A cysteine, flanked by an aspartate and a pair of lysines, sits on a strand of the target, an acylphosphatase from Oscillospiraceae. That strand, a second strand and a helix form the site for a nanobody.

Target sequence: MPAASFLKDVYKIMRYRVKVTGMVQGVGFRYYVSQSAANLGLTGWVKNQWDASVSLEVQGSACKLEQFLKEVQYGNAFAQVDALDCKKIAEQPGESRFEIIR

Starting nanobody: QVQLVESGGGLVQTGGSLRLSCAASGRTFSIEAMGWFRQAPGKEREFVSSILLEISLTFYANSVKGRFTISRDNAKNTVYLQMNSLKAEDTAVYYCAAGKEPISLQPKEENYDYWGQGTQVTVSS

A model of the two together, with the target as the first chain:
Amino acid sequence: MPAASFLKDVYKIMRYRVKVTGMVQGVGFRYYVSQSAANLGLTGWVKNQWDASVSLEVQGSACKLEQFLKEVQYGNAFAQVDALDCKKIAEQPGESRFEIIR
Amino acid sequence: QVQLVESGGGLVQTGGSLRLSCAASGRTFSIEAMGWFRQAPGKEREFVSSILLEISLTFYANSVKGRFTISRDNAKNTVYLQMNSLKAEDTAVYYCAAGKEPISLQPKEENYDYWGQGTQVTVSS
């Protein structure tokens, strides 16, 4: 029975590609992001980019994604998030964890 | 095609409040984000606030954080901008915008496909 398909915003699984710019490398930000995602039951990955930004993909329910992205915008004590570009992308089936990619 | 109609502008004293509304009509099923920009005389149009409609994630320009709140009406294709603690520098024409692509904290105008005609907000001392 596809009961979950009738619970729109609560159980709808979505995926976002996110680029974070600012003072976000070398400040524990990827660890902060990964802990935030894990605590919210989200899956995906986070990675430093050569242009000093941090990229991530994050997947989960709409309400958990909203909370997660607010935590990313806020940042940890040492990061300064200047911009957060979000793009909705296709979900990745079978993803079970959130990983820091080197 | 999407049409955006702003309302709620007007004259208000410094420290006052206004609530702007933006009603979207037409083929609104493709809209993923809505937002507000403003343009003061002689200045470039600047980002004010935006919302990703599906998850209700909000973004604000630094100059309005803590004073302005963007929201949506679940029963209507309408977003609101509640503007509190208004200052003279908030005087501008406020434009509603809508787009298909998600946005940054300071989204660029090029990411928005549809624009309203604007509503004047004037803050006087």
């Amino acid at each position: 029975m596809p009961a979950a398909s009738f619970l729109k915003d609560v159980y709808k699984i979505m995926r976002y590609r996110v680029k974070v710019t600012g003072m976000v490398q070398g400040v524990g930000f990827r660890y902060y992001v990964s802990q935030s995602a894990a605590n919210l039951g989200l899956t995906g990955w986070v990675k430093n980019q050569w242009d000093a930004s941090v990229s991530l993909e994050v997947q989960g329910s709409a309400c958990k994604l909203e909370q997660f992205l607010k935590e990313v915008q806020y940042g940890n004590a040492f990061a300064q998030v200047d911009a957060l570009d979000c793009k909705k992308i296709a979900e990745q089936p079978g993803e079970s964890r959130f990983e820091i990619i080197r | 095609q999407v049409q955006l109609v702003e309302s709620g502008g007007g004259l208000v004293q410094t420290g006052g409040s206004l609530r702007l509304s933006c009603a979207a009509s037409g083929r609104t099923f493709s809209i993923e984000a809505m937002g507000w920009f403003r343009q003061a005389p002689g200045k470039e149009r600047e980002f004010v606030s935006s919302i990703l409609l599906e998850i209700s994630l909000t973004f604000y320009a630094n100059s309005v954080k803590g004073r302005f709140t963007i929201s949506r009406d679940n029963a209507k294709n309408t977003v609101y901008l509640q503007m509190n603690s208004l200052k003279a520098e908030d005087t501008a024409v406020y434009y509603c915008a809508a787009g298909k692509e998600p946005i940054s904290l300071q989204p660029k105008e090029e990411n928005y496909d549809y624009w309203g005609q604007g509503t004047q907000v004037t803050v006087s001392s």

Numbering is sequential along each chain and follows no antibody scheme. All structures here are modelled, and all binding effects are predicted from them, not measured.

In the binder's CDR2 loop, E54 forms salt bridges with target K12 and K88, while binder I55, L57 and F59 cover a largely nonpolar surface spanning helix and strands. In CDR3, P102, S104 and L105 lie along the target strand from A83 to K87. Each variant mutates the current lead, the best binder so far, and its mutations are kept only if predicted binding improves.

## Variant 1: L57E, S104V, L105H

Binder L57 starts against target L69, S104 hydrogen-bonds to target D85, and L105 contacts target Q73, A83 and L84. For the L57E, S104V, L105H variant, predicted binding is far worse.

No reliable pose emerges, so the new contacts are unknown. Placing polar groups on nonpolar surface while removing a hydrogen-bonding hydroxyl is a plausible cause.

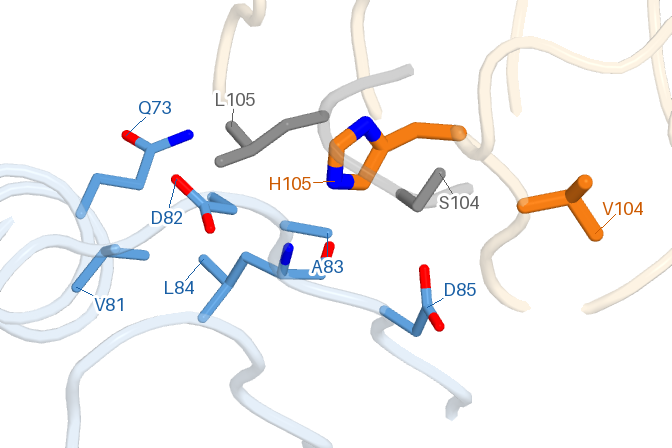
L105H and S104V laid onto the earlier pose near target Q73, A83, L84 and D85, with old side chains gray, new ones orange and target residues blue. Each close-up shows one of several predicted models, with close polar atoms joined by dashes; the text follows the consensus of the predictions, so the two can differ.

## Variant 2: L57F, I103T, L105Q

Binder L57 and L105 have their starting contacts, and I103 only grazes target L84, D85 and C86. The L57F, I103T, L105Q variant is predicted to bind more tightly, and becomes the current lead.

F57 reaches beyond target L69 to K70 and L84. T103 remains marginal, Q105 keeps only target A83, and binder F59 leaves target Q73. The broader aromatic ring may outweigh those losses, though no mutation is tested alone.

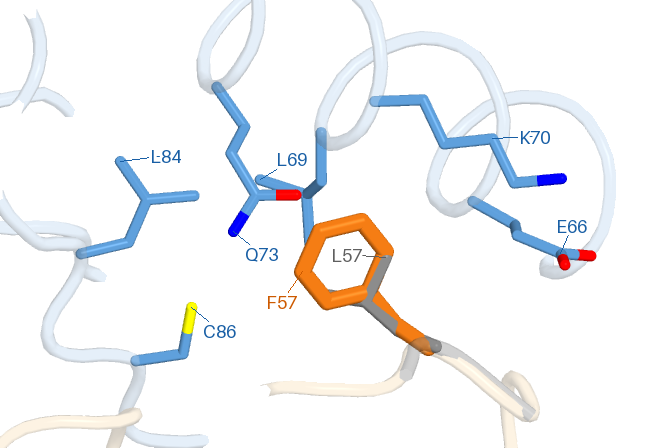
L57F among target L69, K70, Q73 and L84.

## Variant 3: F57L, T103K, Q105L

Binder F57 spans target L69, K70 and L84, T103 skims target C86, and Q105 rests on target A83. The binder with F57L, T103K and Q105L is expected to underperform the current lead.

L57 falls short of target L84, and neither K103 nor L105 makes firm contact. The leucine at 57 may be too small to link helix and strand.

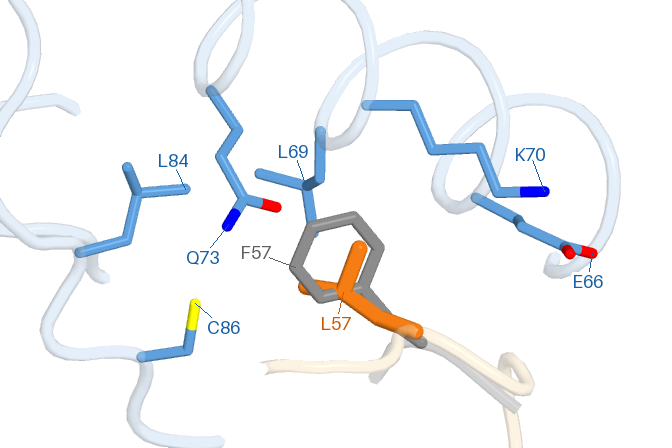
F57L beside target L69, K70 and L84.

## Variant 4: E101S, P102M

Binder E101 forms a salt bridge with target K87, while P102 sits loosely by target C86, K87 and K88. E101S with P102M gives a large gain in predicted affinity, and both join the current lead.

The pose shifts. S101 lies against target K87, and M102 contacts target C86, with a hydrogen bond between their backbones. Binder T103 bonds to target D85 as binder S104 leaves it, and binder L52 and F59 gain target Y16 and Q73, respectively. Proline is rigid and lacks a backbone NH, so replacing it may help the loop pair with the strand.

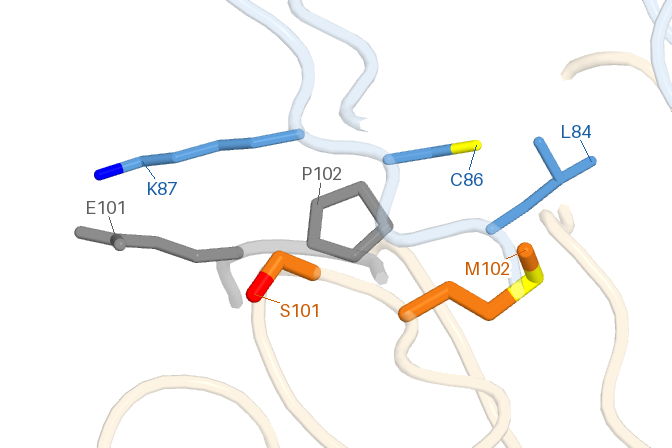
P102M and E101S near target L84, C86 and K87, with the old binder laid onto the new pose.

## Variant 5: F57L, M102P

Binder F57 now covers target L69, K70, Q73 and L84, and M102 pairs with target C86. For the F57L, M102P variant, the modelled interface binds far worse.

L57 misses target L84, and P102 meets target K87 without the backbone bond. The shifted binder picks up target F6, but binder L52, I55 and F59 each lose contact elsewhere. Weakening both loops probably unsettles the whole fit.

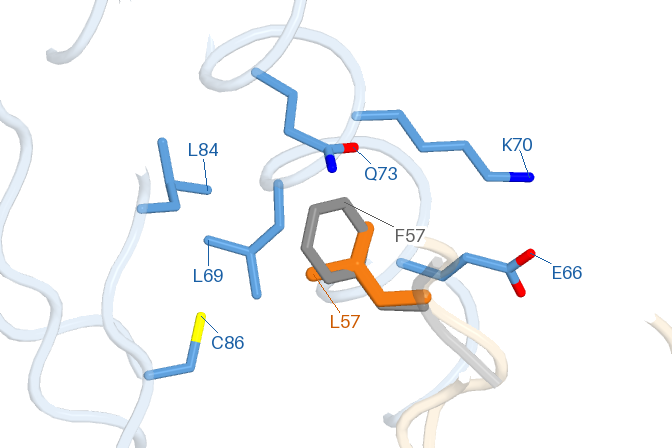
F57L near target L69, K70, Q73 and L84.

## Variant 6: I55Q, S56H

Binder I55 nestles among target M14, Y16, A62 and L65, while S56 brushes target E66. The I55Q, S56H variant is predicted to bind far less tightly than the current lead.

Q55 keeps target M14 and hydrogen-bonds to target Y16, but gives up the helix. In the altered pose, binder F57 gains contacts while L52 loses its own. A new hydrogen bond seems poor compensation for filling a hydrophobic patch.

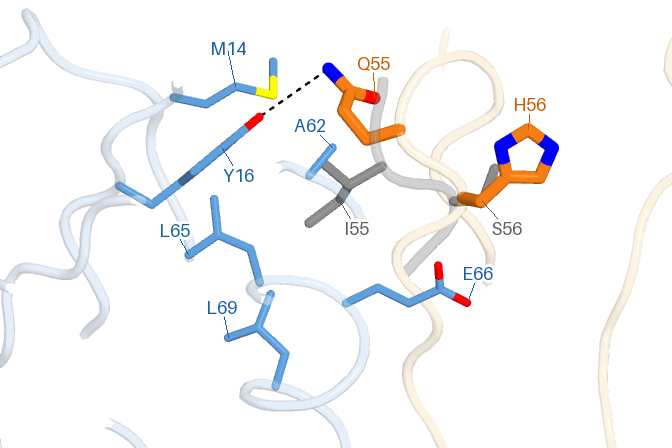
I55Q and S56H with target M14, Y16, A62, L65 and E66.

## Variant 7: E32T, S101E

Binder E32, in CDR1, just reaches target K88, and S101 lies against target K87. The binder with E32T and S101E is computed to fall far behind the current lead.

T32 stays peripheral, and E101 only skims the strand, without restoring its earlier salt bridge. Small serine may fit here better than glutamate, despite the nearby lysines, though these modest contact changes hardly explain so large a loss.

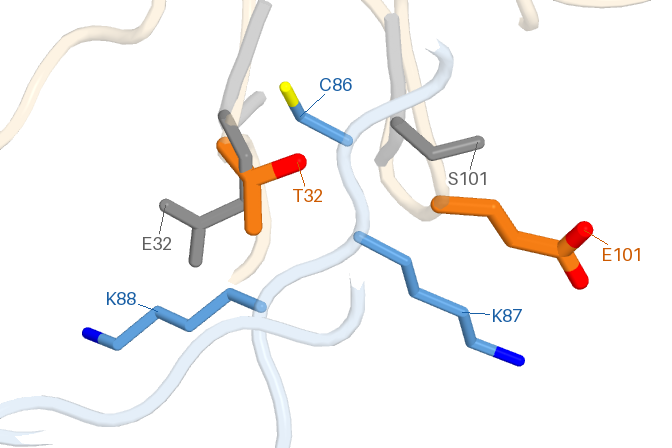
S101E and E32T beside target C86, K87 and K88.

## Variant 8: L52V, F59R

Binder L52 contacts target Y16 and C86, and F59 covers target Q73, A83 and L84. L52V with F59R brings a large loss in predicted affinity.

The pose is too uncertain to read. Shortening one hydrophobic side chain and replacing another with a charged one could each spoil the nonpolar fit.

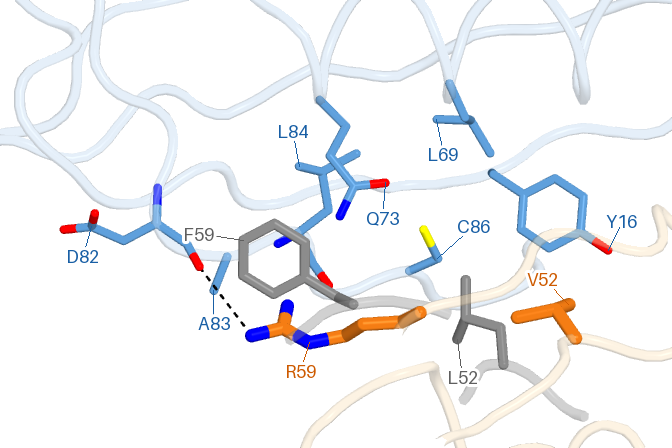
F59R and L52V with target Y16, Q73, A83, L84 and C86.

## Variant 9: S101E, T103R

Binder S101 touches target K87, and T103 hydrogen-bonds to target D85. For the S101E, T103R variant, the interface is predicted to bind worse.

E101 finds no lasting partner, and R103 merely brushes target C86 and K87. Binder M102 loses its backbone bond, although binder Q106 takes over bonding to target D85. The long, charged side chains appear to disturb the loop's seating.

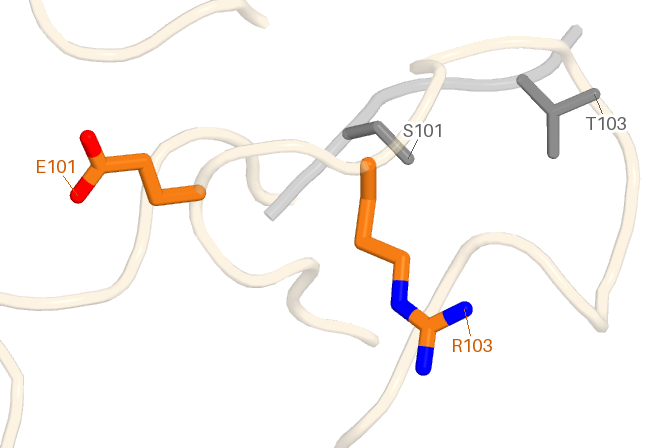
T103R and S101E, with the old binder laid onto the new pose and no target residue close enough to draw.

## Variant 10: M102P, Y112A

Binder M102 bonds to the backbone of target C86, whereas Y112 has no consistent target contact. The M102P, Y112A variant is expected to bind much less tightly than the current lead.

Neither new residue holds the target, and binder L52 and T103 lose target Y16 and D85, respectively. Proline again may obstruct strand pairing, but an indirect cost from removing the tyrosine cannot be excluded.

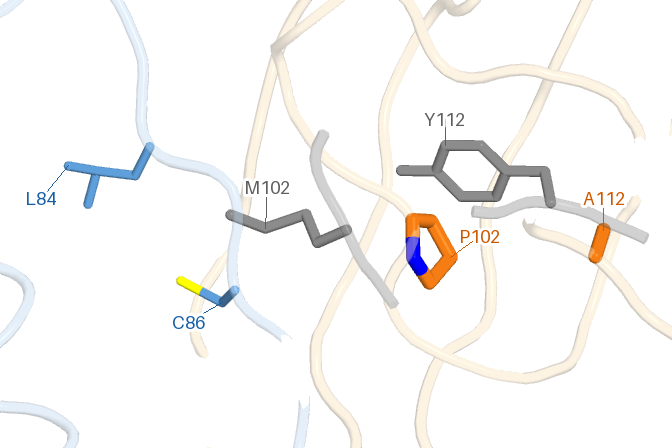
M102P and Y112A, shown with target L84 and C86.

## Variant 11: L52G, S101G, Q105T

Binder L52 meets target Y16 and C86, S101 meets target K87, and Q105 meets target A83. The binder with L52G, S101G and Q105T is predicted to underperform the current lead by a wide margin.

In a shifted pose, T105 bonds to the backbone of target D82, but the glycines make little or no contact and binder T103 releases target D85. Lost packing and a more flexible backbone probably outweigh the new bond.

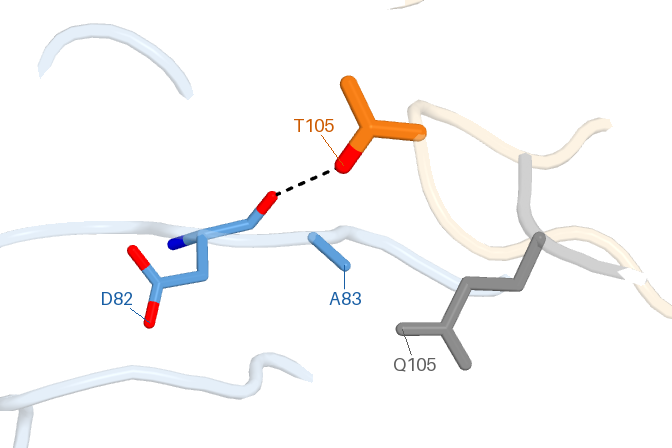
Q105T near target D82 and A83, with the old binder laid onto the new pose.

## Variant 12: F57L, Q105L

Binder F57 links the target helix to target L84, and Q105 sits on target A83. F57L with Q105L yields a large drop in predicted affinity.

L57 retains only target L69 and K70, while L105 moves to target L84. As the binder shifts, its L52, I55 and S101 all shed contacts, suggesting that the original pair helps position its neighbours.

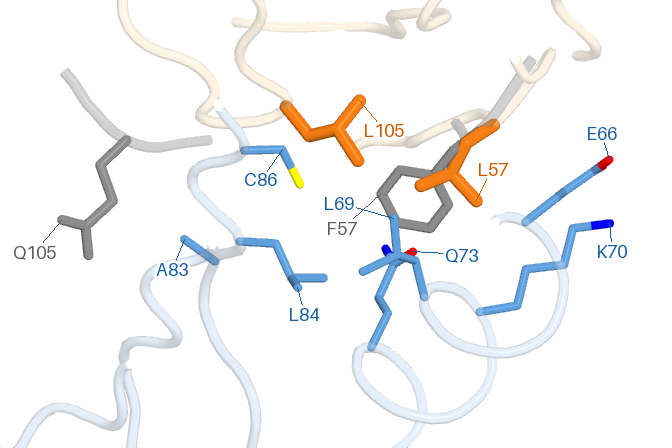
F57L and Q105L among target L69, K70, Q73, A83 and L84.

## Variant 13: S101E, M102A, T103R

Binder S101, M102 and T103 engage target K87, C86 and D85, in that order. For the S101E, M102A, T103R variant, computed binding is worse.

The pose changes, and A102 makes a backbone bond with target K88 instead. E101 hardly reaches target K87, while R103 presses against that lysine. Repulsion between these positive charges may contribute to the loss.

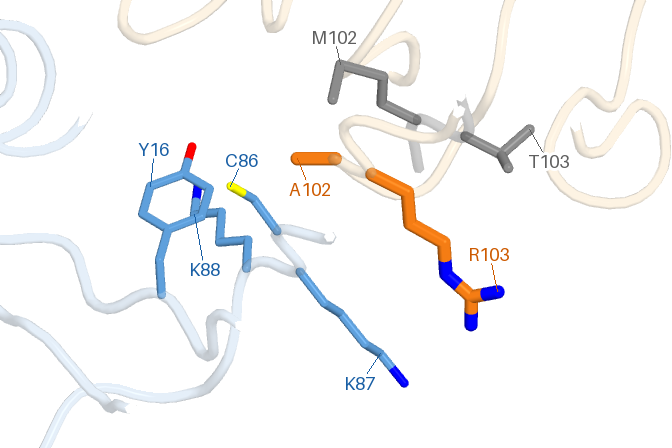
M102A and T103R near target C86, K87 and K88, with the old binder laid onto the new pose.

## Variant 14: E54T, S101G

Binder E54 forms salt bridges with target K12 and K88 and leans on target M14, while S101 contacts target K87. The E54T, S101G variant is predicted to bind far less tightly than the current lead.

T54 keeps only target M14, and G101 grazes the strand. The missing salt bridges are conspicuous, but a looser CDR3 could equally explain the result.

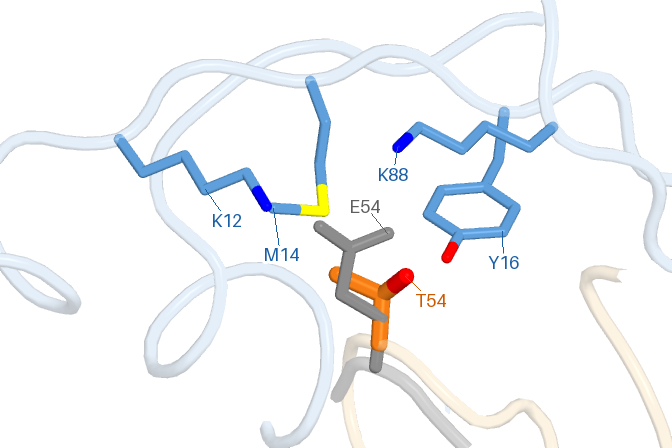
E54T beside target K12, M14, Y16 and K88.

## Variant 15: F57L, M102P, Q105L

Binder F57 covers the target helix and L84, M102 pairs with target C86, and Q105 touches target A83. The binder with F57L, M102P and Q105L is expected to trail the current lead by a long way.

All are returns to starting residues. In the shifted pose, L57 loses target Q73 and L84, P102 rests on target K87 without a backbone bond, and L105 makes only glancing contact. The likely costs echo variants 5 and 12.

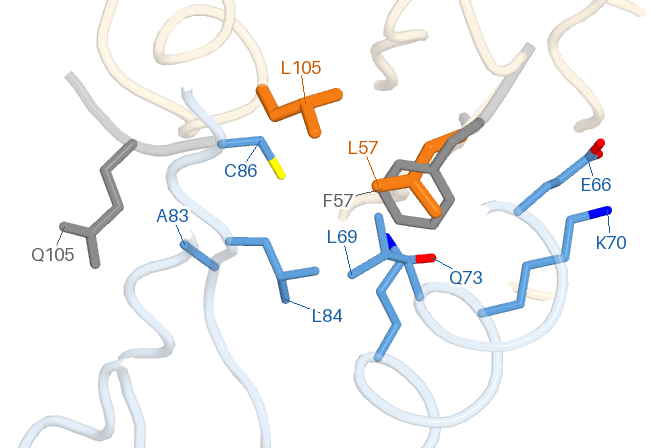
F57L and Q105L with target L69, K70, A83, L84 and C86.

## Variant 16: E54G, S56G

Binder E54 holds its salt bridges to target K12 and K88, and S56 lies at the edge of target E66. E54G with S56G gives a gain in predicted affinity, and this variant becomes the current lead.

The glycines scarcely touch the target, but the binder resettles. Its E32 now forms a salt bridge with target K88, and its S101 pairs with that lysine's backbone. Binder M102 trades target C86, bond included, for K87, and binder F59 leaves target Q73. A more flexible CDR2 may permit this fit, in which the old salt bridges prove dispensable.

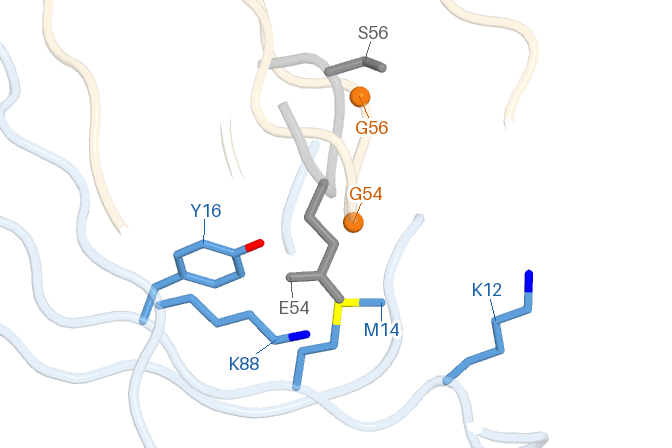
E54G and S56G near target K12, M14, Y16 and K88.

## Variant 17: G56S, F57L, S101E

Binder G56 skims target E66, F57 spans the target helix and L84, and S101 engages target K87 and K88. For the G56S, F57L, S101E variant, the modelled interface binds far worse.

S56 stays marginal, L57 loses target L84, and E101 lacks the backbone bond. Binder L52 and I55 also lose some packing. The contacts point toward positions 57 and 101, without separating their effects.

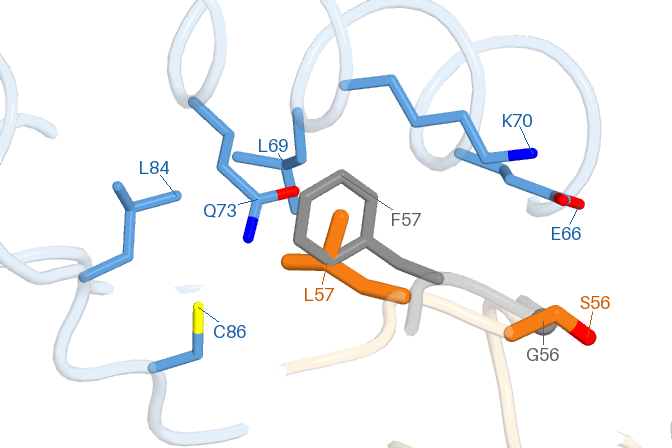
F57L and G56S beside target E66, L69, K70, Q73 and L84.

## Variant 18: E32K, F57M

Binder E32 pairs with target K88, and F57 lies across target L69, K70, Q73 and L84. The E32K, F57M variant is predicted to bind much less tightly than the current lead.

No dependable pose is found. K32 could repel target K88, and flexible methionine may be a poor substitute for a flat ring.

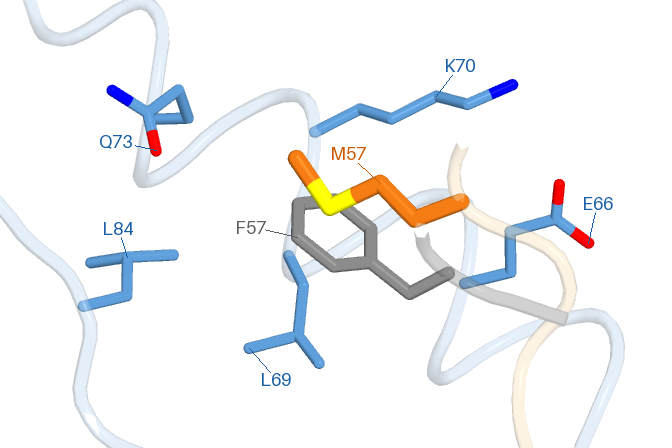
F57M with target L69, K70, Q73 and L84.

## What the predictions favor

The best design is variant 16, whose predicted binding is far better than the start's and whose interface is modelled with confidence. It carries E54G, S56G, L57F, E101S, P102M, I103T and L105Q.

Final nanobody: QVQLVESGGGLVQTGGSLRLSCAASGRTFSIEAMGWFRQAPGKEREFVSSILLGIGFTFYANSVKGRFTISRDNAKNTVYLQMNSLKAEDTAVYYCAAGKSMTSQQPKEENYDYWGQGTQVTVSS

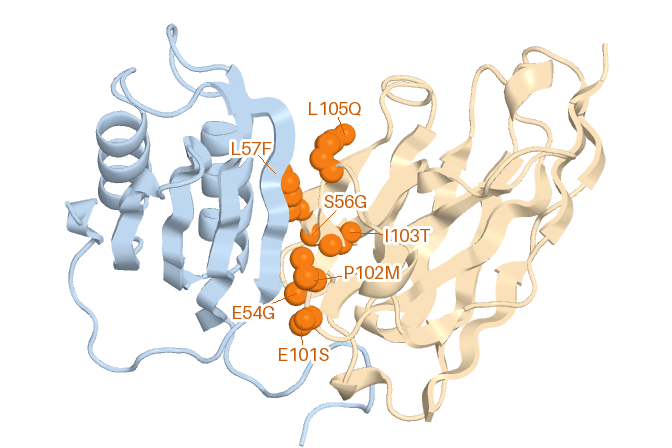
The final complex, with the target pale blue, the binder pale orange and side chains that differ from the start as orange spheres.

Because mutations always come in groups, preferences at single positions are inferences. In CDR2, the predictions favor hydrophobic coverage: binder L52 on target Y16 and C86, I55 among target M14, Y16, A62 and L65, F59 on target L84 and C86, and an aromatic F57 linking the helix to target L84. Glycines at binder 54 and 56 are favored together.

In CDR3, they favor a loop that pairs with the target strand. Binder S101, T103 and Q105, all polar and uncharged, make backbone bonds with target K88, C86 and L84, respectively. Binder M102 rests against target K87, and binder S104 hydrogen-bonds to target D85. From CDR1, acidic E32 complements target K88.

The binder changes to avoid, on these predictions, are leucine at 57, proline at 102, glutamate or glycine at 101, positive charge at 32 or 103, and smaller or polar replacements for the hydrophobic residues of CDR2.